Target, the phosphocarrier protein HPr from Eubacteriales: MTIERQVKLEKLTQVCDFVNLASKYSCDVKVKSNDHVVDGKSILGILTLSLWKPVTVSASGEDAEEFVAQLEPFRPQ

Starting design, a minibinder of 93 residues: GLSEEEREKIRRRKKEIRERLPKGSEEIERLLEEMEKFAGSPERAIELLDSFVNLLQDASPKELEMMRLFLEAEANGEPDRKQIIREFKEALQ

Co-folded model of the target and the binder:
């Protein structure tokens, strides 16, 4: 099952918190910005995205629901 | 091709990024290379570099060090970043 959510990563600490959070889960986590998709468990990948605007998080796997439930702190506005 | 103006903008953005971070950081050089690679065009590369500069401008020295440690850990194949986060969050409280 694949779940998508919008997140806003506007500060470095949020980027690091997101990568750390995603790394705790076994689900596949992708982060998308327009024409660019990266591994959500890779800080290198996340930092190659334009973070001016919210980005789309895509999670798939059995613990995807548990992961997505933790994304409230990253909710846009 | 790249205009001379576009080349100069890219050089300036990279210089600004390097000045904010520790010298000789292979992780930062790899990040800059990946940004240009994924950009696919000079206009996109300038946009990504500008976005990254803006992110760094609002970052404290501790946040910059946390980012560097995350990049270093990833480059070394060390998946557990909990200790880095714990240390920095406790220091910020």

The site is a largely helical face of HPr. Target residues Leu12, Cys16, Val19, Ile43, Leu44 and Leu47 form a nonpolar patch, bordered by Asp17, Asn20, Ser23 and Lys24 and by loops bearing Ser42, Ser50 and Trp52. The starting binder covers it with helices 2 to 5. Helix 4 lies across the patch, helix 2 meets target Leu44 and Thr48, helix 3 follows the Trp52 loop, and helix 5 reaches toward target Asn20.

All structures and binding changes here are computed, by a model that scores predicted interfaces, and none is measured. Each round mutates the incumbent, the best binder so far, and is judged against it.

## Round 1

Leu31→Tyr/Glu63→Arg/Glu74→Phe/Lys82→Arg gives a far poorer predicted binder, which the model cannot place reliably. In the incumbent, Leu31 rests against target Leu44 and Leu47, while Glu74 hydrogen-bonds to target Ser42 and the Ile43 backbone. Phenylalanine cannot make those bonds, and tyrosine may crowd the leucines. Glu63 and Lys82 only graze the target, but the four effects cannot be separated.

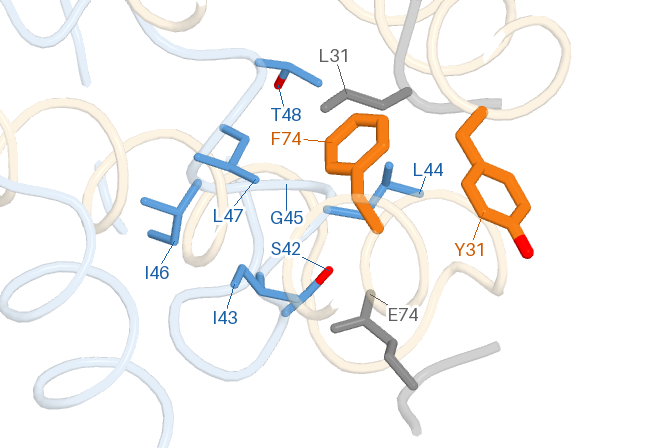
Glu74→Phe and Leu31→Tyr, overlaid on the earlier pose near target Ser42, Ile43, Leu44 and Leu47, with old side chains gray, new ones orange and target residues blue. Only one of the repeated predictions is pictured each time, with dashes for its possible hydrogen bonds; the text counts only contacts that most of the models share.

## Round 2

Leu48→Lys is superior by the score and becomes the incumbent. The leucine, on helix 3, lay against target Leu49 and Ser50; the lysine instead hydrogen-bonds to the backbone of target Thr48. An amino group on a long side chain suits an exposed backbone carbonyl, and this bond probably outweighs the lost packing, including that of binder Phe38 against target Thr48.

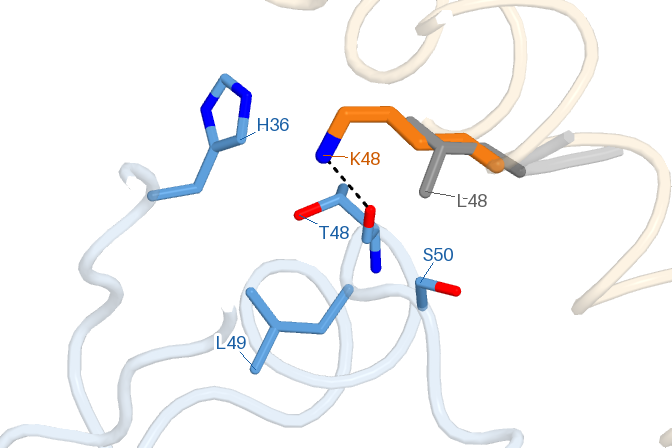
Leu48→Lys beside target His36, Thr48, Leu49 and Ser50.

## Round 3

With Glu63→Trp/Lys89→Arg, the modelled interface deteriorates sharply and no dependable pose emerges. The incumbent's Glu63 touches target Leu12 and Thr13, while Lys89 brushes target Asp17. Arginine keeps the positive charge, so the bulky tryptophan on helix 4 is the likelier cause, though neither is tested alone.

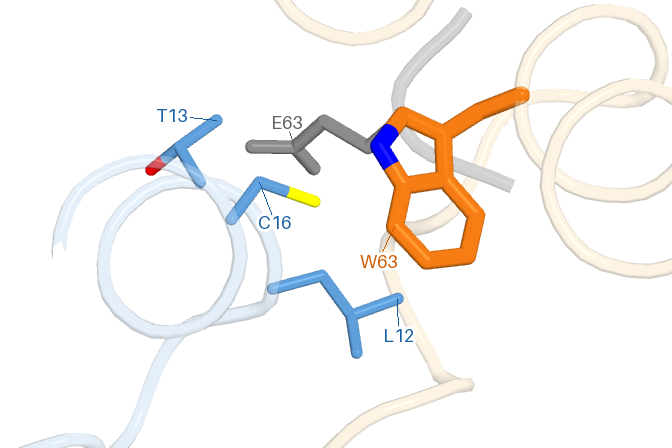
Glu63→Trp near target Leu12, Thr13 and Cys16.

## Round 4

Leu31→Tyr/Met35→Tyr is predicted to bind far worse, and its position on the target is uncertain. Both mutations lie on helix 2, where Leu31 meets target Leu44 and Leu47 and Met35 meets target Thr48. Two rigid rings with polar tips may not fit where aliphatic chains did. Tyr31 also appears in round 1, which makes it a suspect without proving its role.

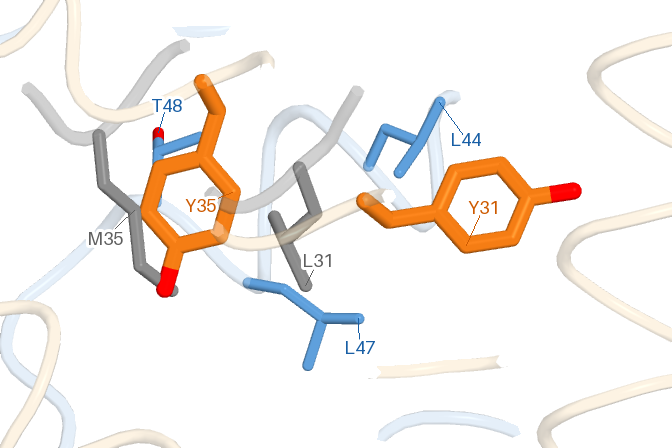
Met35→Tyr and Leu31→Tyr near target Leu44, Leu47 and Thr48.

## Round 5

Arg44→Ala/Arg81→Ser is inferior by the score. Arg44 had only a faint contact with target Asn34, and alanine has none that persists. On helix 5, Arg81 covered target Val19 and hydrogen-bonded to Ser23; the short serine gives up both and bonds to target Asn20. Binder Ala59 also leaves target Leu12. Reduced cover of nonpolar surface is a plausible explanation.

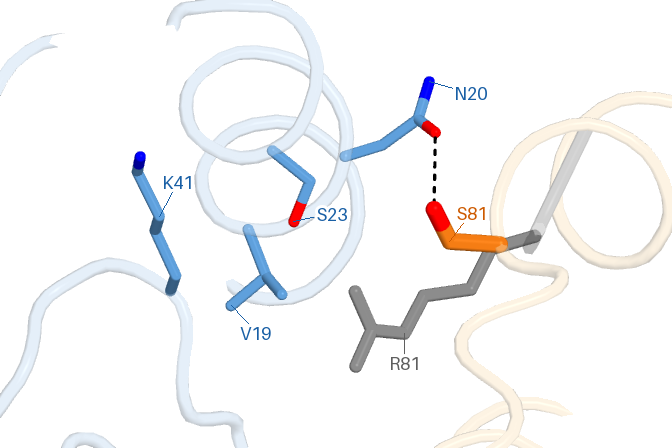
Arg81→Ser among target Val19, Asn20, Ser23 and Lys41.

## Round 6

Ala39→Val/Glu74→Ala makes a much poorer predicted binder, with no trustworthy docked arrangement. Ala39 has no regular contact with HPr, although valine could disturb helix 2. Alanine at 74 removes the carboxylate that bonds to target Ser42 and the Ile43 backbone. These residues lie at the start of a target helix, where free backbone NH groups welcome a negative charge, so this loss probably matters.

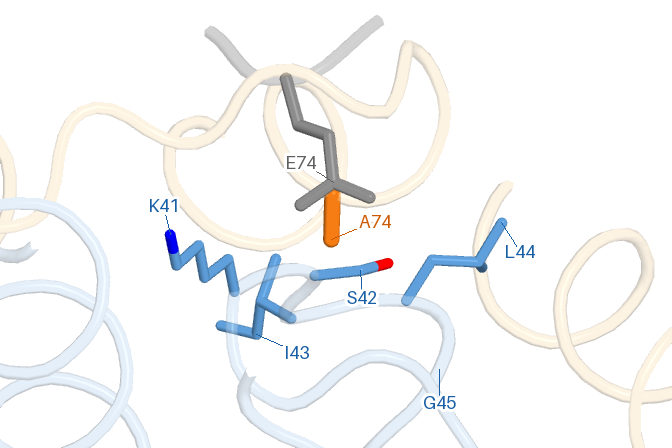
Glu74→Ala, superimposed on the earlier pose beside target Ser42, Ile43 and Leu44.

## Round 7

For Ala59→Ile/Met67→Leu, predicted binding is far worse. Loop residue 59 touches target Leu12 either way. Met67 spanned target Leu12 and Leu47, whereas leucine reaches only Leu12. Binder Met66 also loses target Thr13, and binder Leu71 loses target Leu47. The pattern suggests that helix 4 sits less snugly, through the shorter reach at 67, the added bulk at 59, or both.

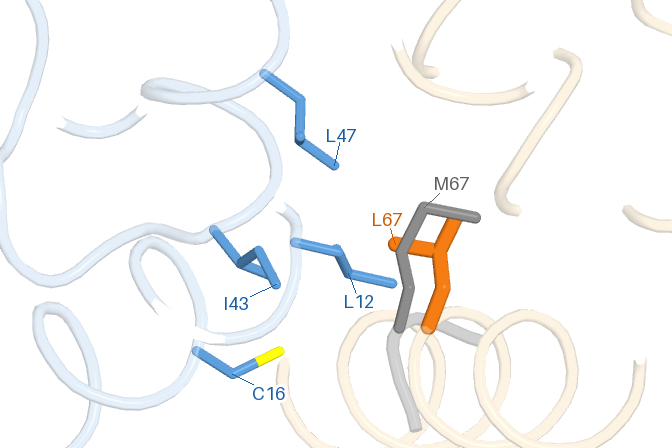
Met67→Leu among target Leu12, Cys16, Ile43 and Leu47.

## Round 8

Phe38→Glu/Phe70→Met/Arg81→Phe/Lys82→Glu improves the modelled interface, and all four mutations are carried forward. Met70 keeps the old ring's contacts with target Cys16 and Ile43 and adds Val19. Phe81 gives up the hydrogen bond to target Ser23 but lies against Val19 and Asn20.

Lys82 faced the like charge of target Lys24; Glu82 forms a salt bridge with it, along with a backbone hydrogen bond involving target Asn20. Glu38 sits closer to target His36, and binder Ile85 gains target Cys16. Packing and charge matching may both contribute, but this round cannot divide the credit.

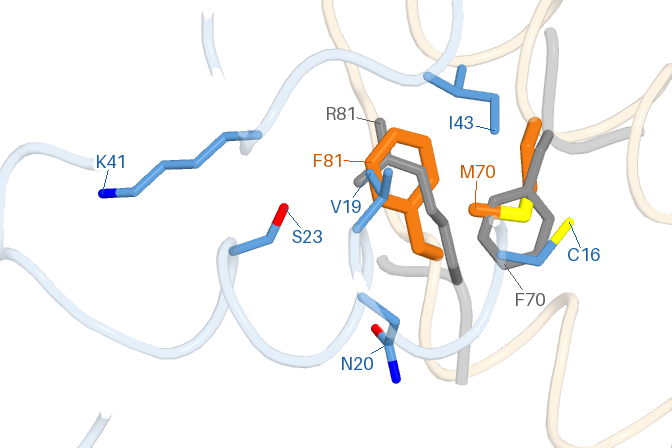
Arg81→Phe and Phe70→Met around target Cys16, Val19, Asn20 and Ile43.

## Round 9

Arg30→Lys/Asp58→Asn is a better predicted binder and replaces the incumbent. Arg30 had no lasting target contact in the preceding design, while Lys30 rests on target Leu44, presumably through its hydrocarbon stem. Position 58 stays clear of the target in both forms. The new contact could explain the gain, as could an indirect effect of removing a negative charge.

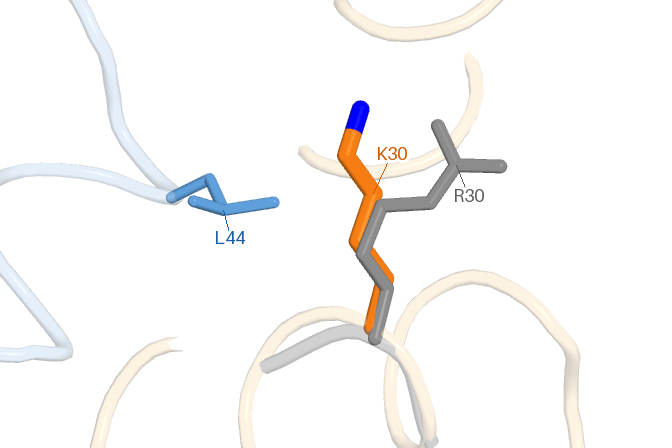
Arg30→Lys beside target Leu44.

## Round 10

The variant Leu31→His/Glu34→Ile/Glu47→Phe/Glu63→Asp is predicted to bind worse. Of Leu31's target partners, Leu44, Leu47 and Thr48, the more polar histidine retains only Leu44. Phe47 lies against target Trp52, with a backbone hydrogen bond there, but loses the glutamate's bond to Ser50. Ile34 makes no sustained contact, and the shorter Asp63 only skims target Thr13. Binder Met66 and Ile85 lose target Thr13 and Cys16, respectively. Several losses may add up here.

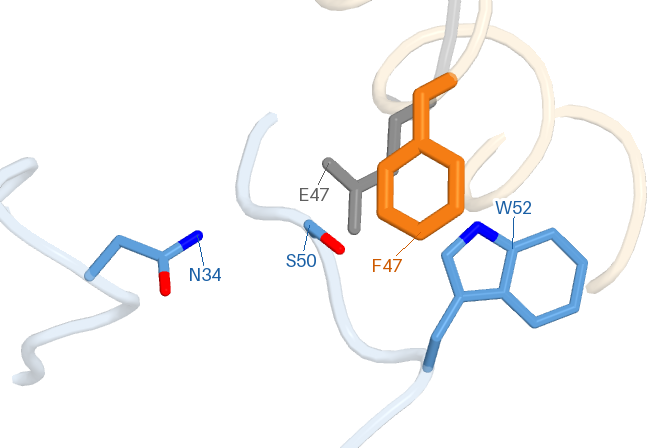
Glu47→Phe near target Asn34, Ser50 and Trp52.

## Round 11

Glu47→Asp/Glu78→Lys is about level by the score, so the incumbent stands. Glu47 hydrogen-bonds to target Ser50 and lies against Ser50 and Trp52. Aspartate bonds to both but has less packing, apparently an even trade. Loop residue 78 remains away from the target with either charge.

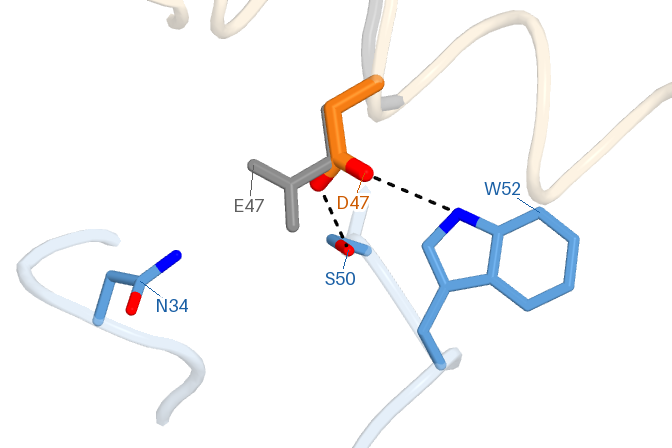
Glu47→Asp beside target Asn34, Ser50 and Trp52.

## Round 12

Phe81→Arg, a single reversion, is far inferior by the score. Phenylalanine covered target Val19, Asn20 and Ile43. Arginine keeps the first two, loses Ile43, and hydrogen-bonds to target Ser23 and the Lys41 backbone. Neither these bonds nor new contacts from binder Asp50 and Leu55, to target Trp52 and Leu12, compensate.

The comparison isolates the value of Phe81 in this design. Its ring probably shields the edge of the nonpolar patch, whereas exposed hydrogen bonds gain little over bonds to water.

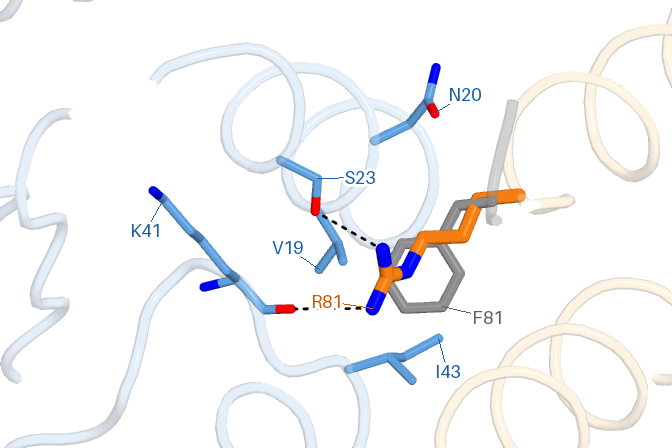
Phe81→Arg among target Val19, Asn20, Ser23, Lys41 and Ile43.

## Round 13

Glu34→Gln/Met35→Phe/Glu38→Lys/Leu71→Lys causes a large deterioration of the modelled interface. Leu71 sat among target Ile43, Leu44 and Leu47; lysine loses Ile43 and brings a charge into nonpolar surroundings, which is likely to be costly. Binder Lys48 also loses its bond to the target backbone. Gln34 remains marginal, and new contacts from Phe35, Lys38 and Leu55, to target Leu47, His36 and Leu12 respectively, do not offset the changes.

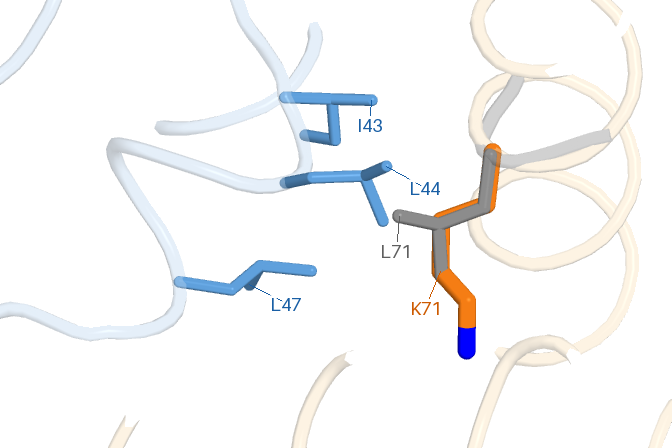
Leu71→Lys against target Ile43, Leu44 and Leu47.

## Round 14

Glu47→Phe/Phe52→Tyr is a far poorer predicted binder. Phe47 again touches target Trp52 without bonding to Ser50. Tyr52 keeps the contact with target Leu47 but adds a hydroxyl beside a nonpolar residue. Binder Ser51 loses its bond to the target Leu51 backbone, while binder Asn54 and Met35 part from target Trp52 and Thr48. Helix 3 seems to shift, and either mutation could be responsible.

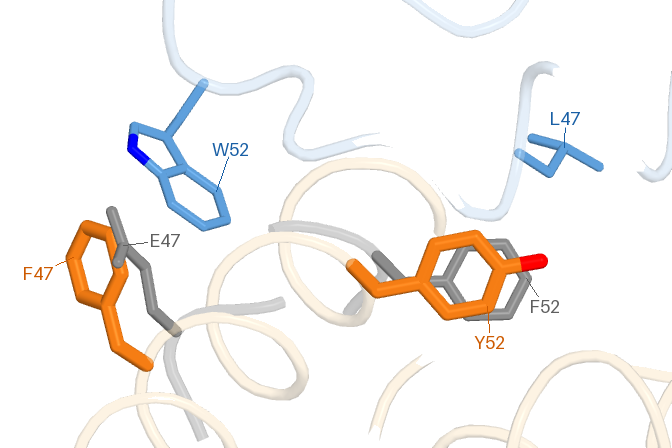
Glu47→Phe and Phe52→Tyr near target Leu47 and Trp52, with the old binder overlaid on the new pose.

## Round 15

Glu34→Phe alone is predicted to bind worse. The glutamate, on helix 2, only brushed target Leu44 and Thr48. The ring settles against Thr48, and binder Glu38 gains a backbone hydrogen bond with target His36. These contacts do not explain the decline, a reminder that an added contact need not improve a design.

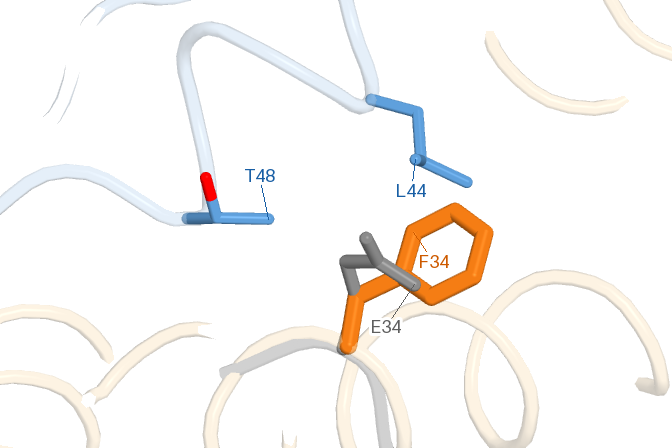
Glu34→Phe near target Leu44 and Thr48.

## Round 16

Glu47→Asp by itself leaves predicted binding essentially unchanged, and the incumbent is retained. As in round 11, aspartate trades packing for hydrogen bonds to both target Ser50 and Trp52. Either acid appears to serve this loop, and the accompanying Glu78→Lys in that round probably had little effect.

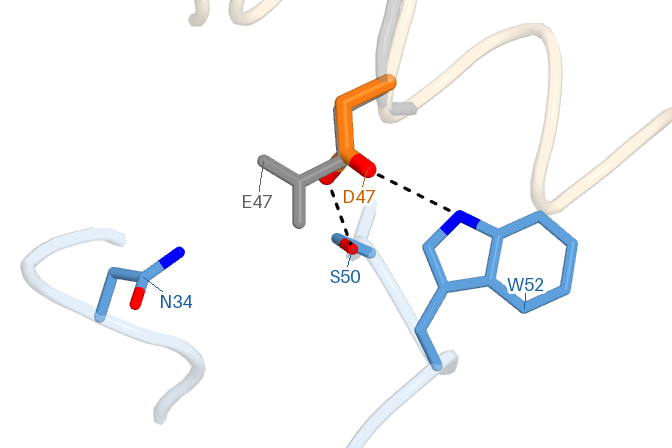
Glu47→Asp with target Asn34, Ser50 and Trp52.

## Round 17

With Arg44→Glu/Glu90→Lys, the modelled interface neither improves nor deteriorates appreciably, and neither mutation is kept. Arg44 grazed target Asn34, whereas Glu44 touches and hydrogen-bonds to target His36. Position 90 stays out of contact. The new bond lies at the rim, where competition from water may limit its worth.

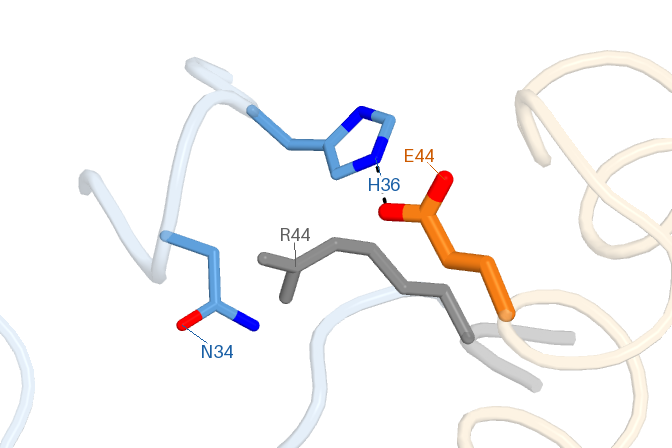
Arg44→Glu near target Asn34 and His36.

## Round 18

Glu74→Gln/Phe81→Ser is predicted to bind much worse. Gln74 still touches target Ser42 and Ile43 and bonds to the Lys41 and Ile43 backbone, but lacks the charge and the Ser42 bond. Ser81 replaces the ring's cover of target Val19, Asn20 and Ile43 with a hydrogen bond to Asn20. Binder Phe52 loses target Leu47, while Asp50 and Leu55 gain the contacts seen in round 12. That round suggests losing Phe81 could suffice, so the cost of glutamine remains uncertain.

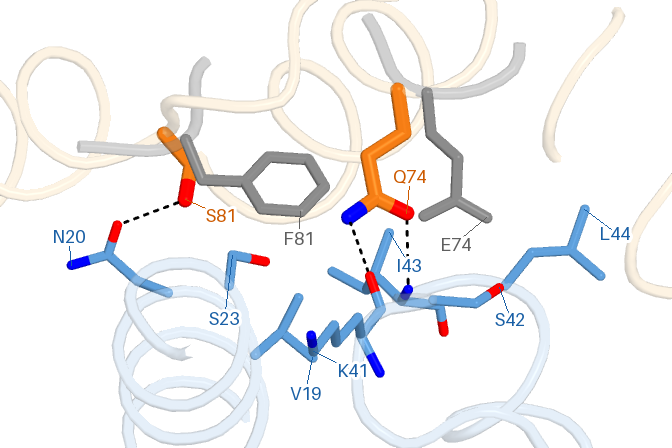
Glu74→Gln and Phe81→Ser around target Val19, Asn20, Lys41, Ser42 and Ile43.

## Round 19

Leu55→Phe/Leu71→Val is inferior by the score, by a wide margin. Phe55 extends the leucine's contact with target Lys11 to Glu10, Val15 and Leu51. The shorter Val71, however, keeps only target Leu44, losing Ile43 and Leu47, and binder Asn54 leaves target Trp52. A gap at the centre may outweigh extra contact at the edge, although the larger ring could itself displace helix 3.

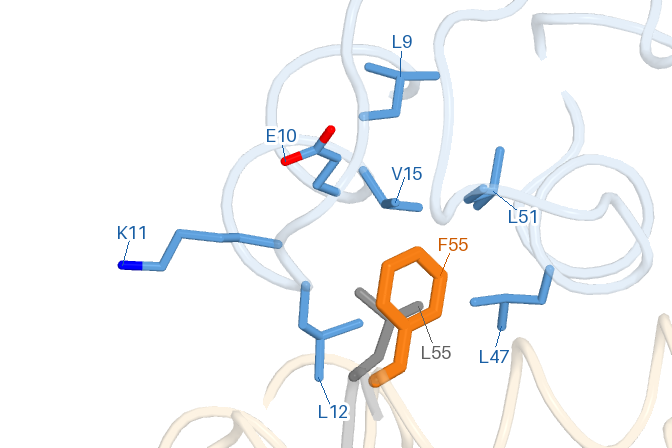
Leu55→Phe among target Glu10, Lys11, Val15 and Leu51.

## The resulting design

The best design overall is the incumbent from round 9: GLSEEEREKIRRRKKEIRERLPKGSEEIEKLLEEMEKEAGSPERAIEKLDSFVNLLQNASPKELEMMRLMLEAEANGEPDFEQIIREFKEALQ

It carries Arg30→Lys/Phe38→Glu/Leu48→Lys/Asp58→Asn/Phe70→Met/Arg81→Phe/Lys82→Glu. It is a far better predicted binder than the starting design, and the model is confident of its interface.

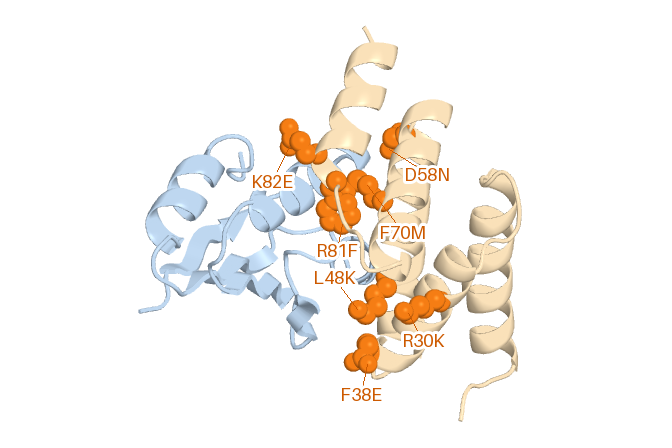
The final complex, with the target pale blue, the binder pale orange and side chains that differ from the start shown as orange spheres.

The predictions favor a closely fitted nonpolar centre. Binder Leu31, Phe52, Met67, Met70 and Leu71 together cover target Leu12, Cys16, Val19, Ile43, Leu44 and Leu47, and Phe81 extends that cover with an aromatic ring. Around the centre, they favor polar groups with specific partners: Lys48 for the target Thr48 backbone, Glu74 for target Ser42 and the Ile43 backbone, Glu82 for target Lys24, and either acid at 47 for target Ser50. Lys30 adds contact with target Leu44. Single mutations support the choices at 47, 48 and 81; the rest are inferred from contacts and combined changes.

The predictions disfavor arginine or serine in place of Phe81 and phenylalanine at 34. With less certainty, they advise against shortening 67 or 71, placing a charge at 71, removing the acid at 47 or 74, and introducing tyrosine or histidine at 31. Extra contacts at the rim are not expected to repay a poorer fit over the nonpolar patch.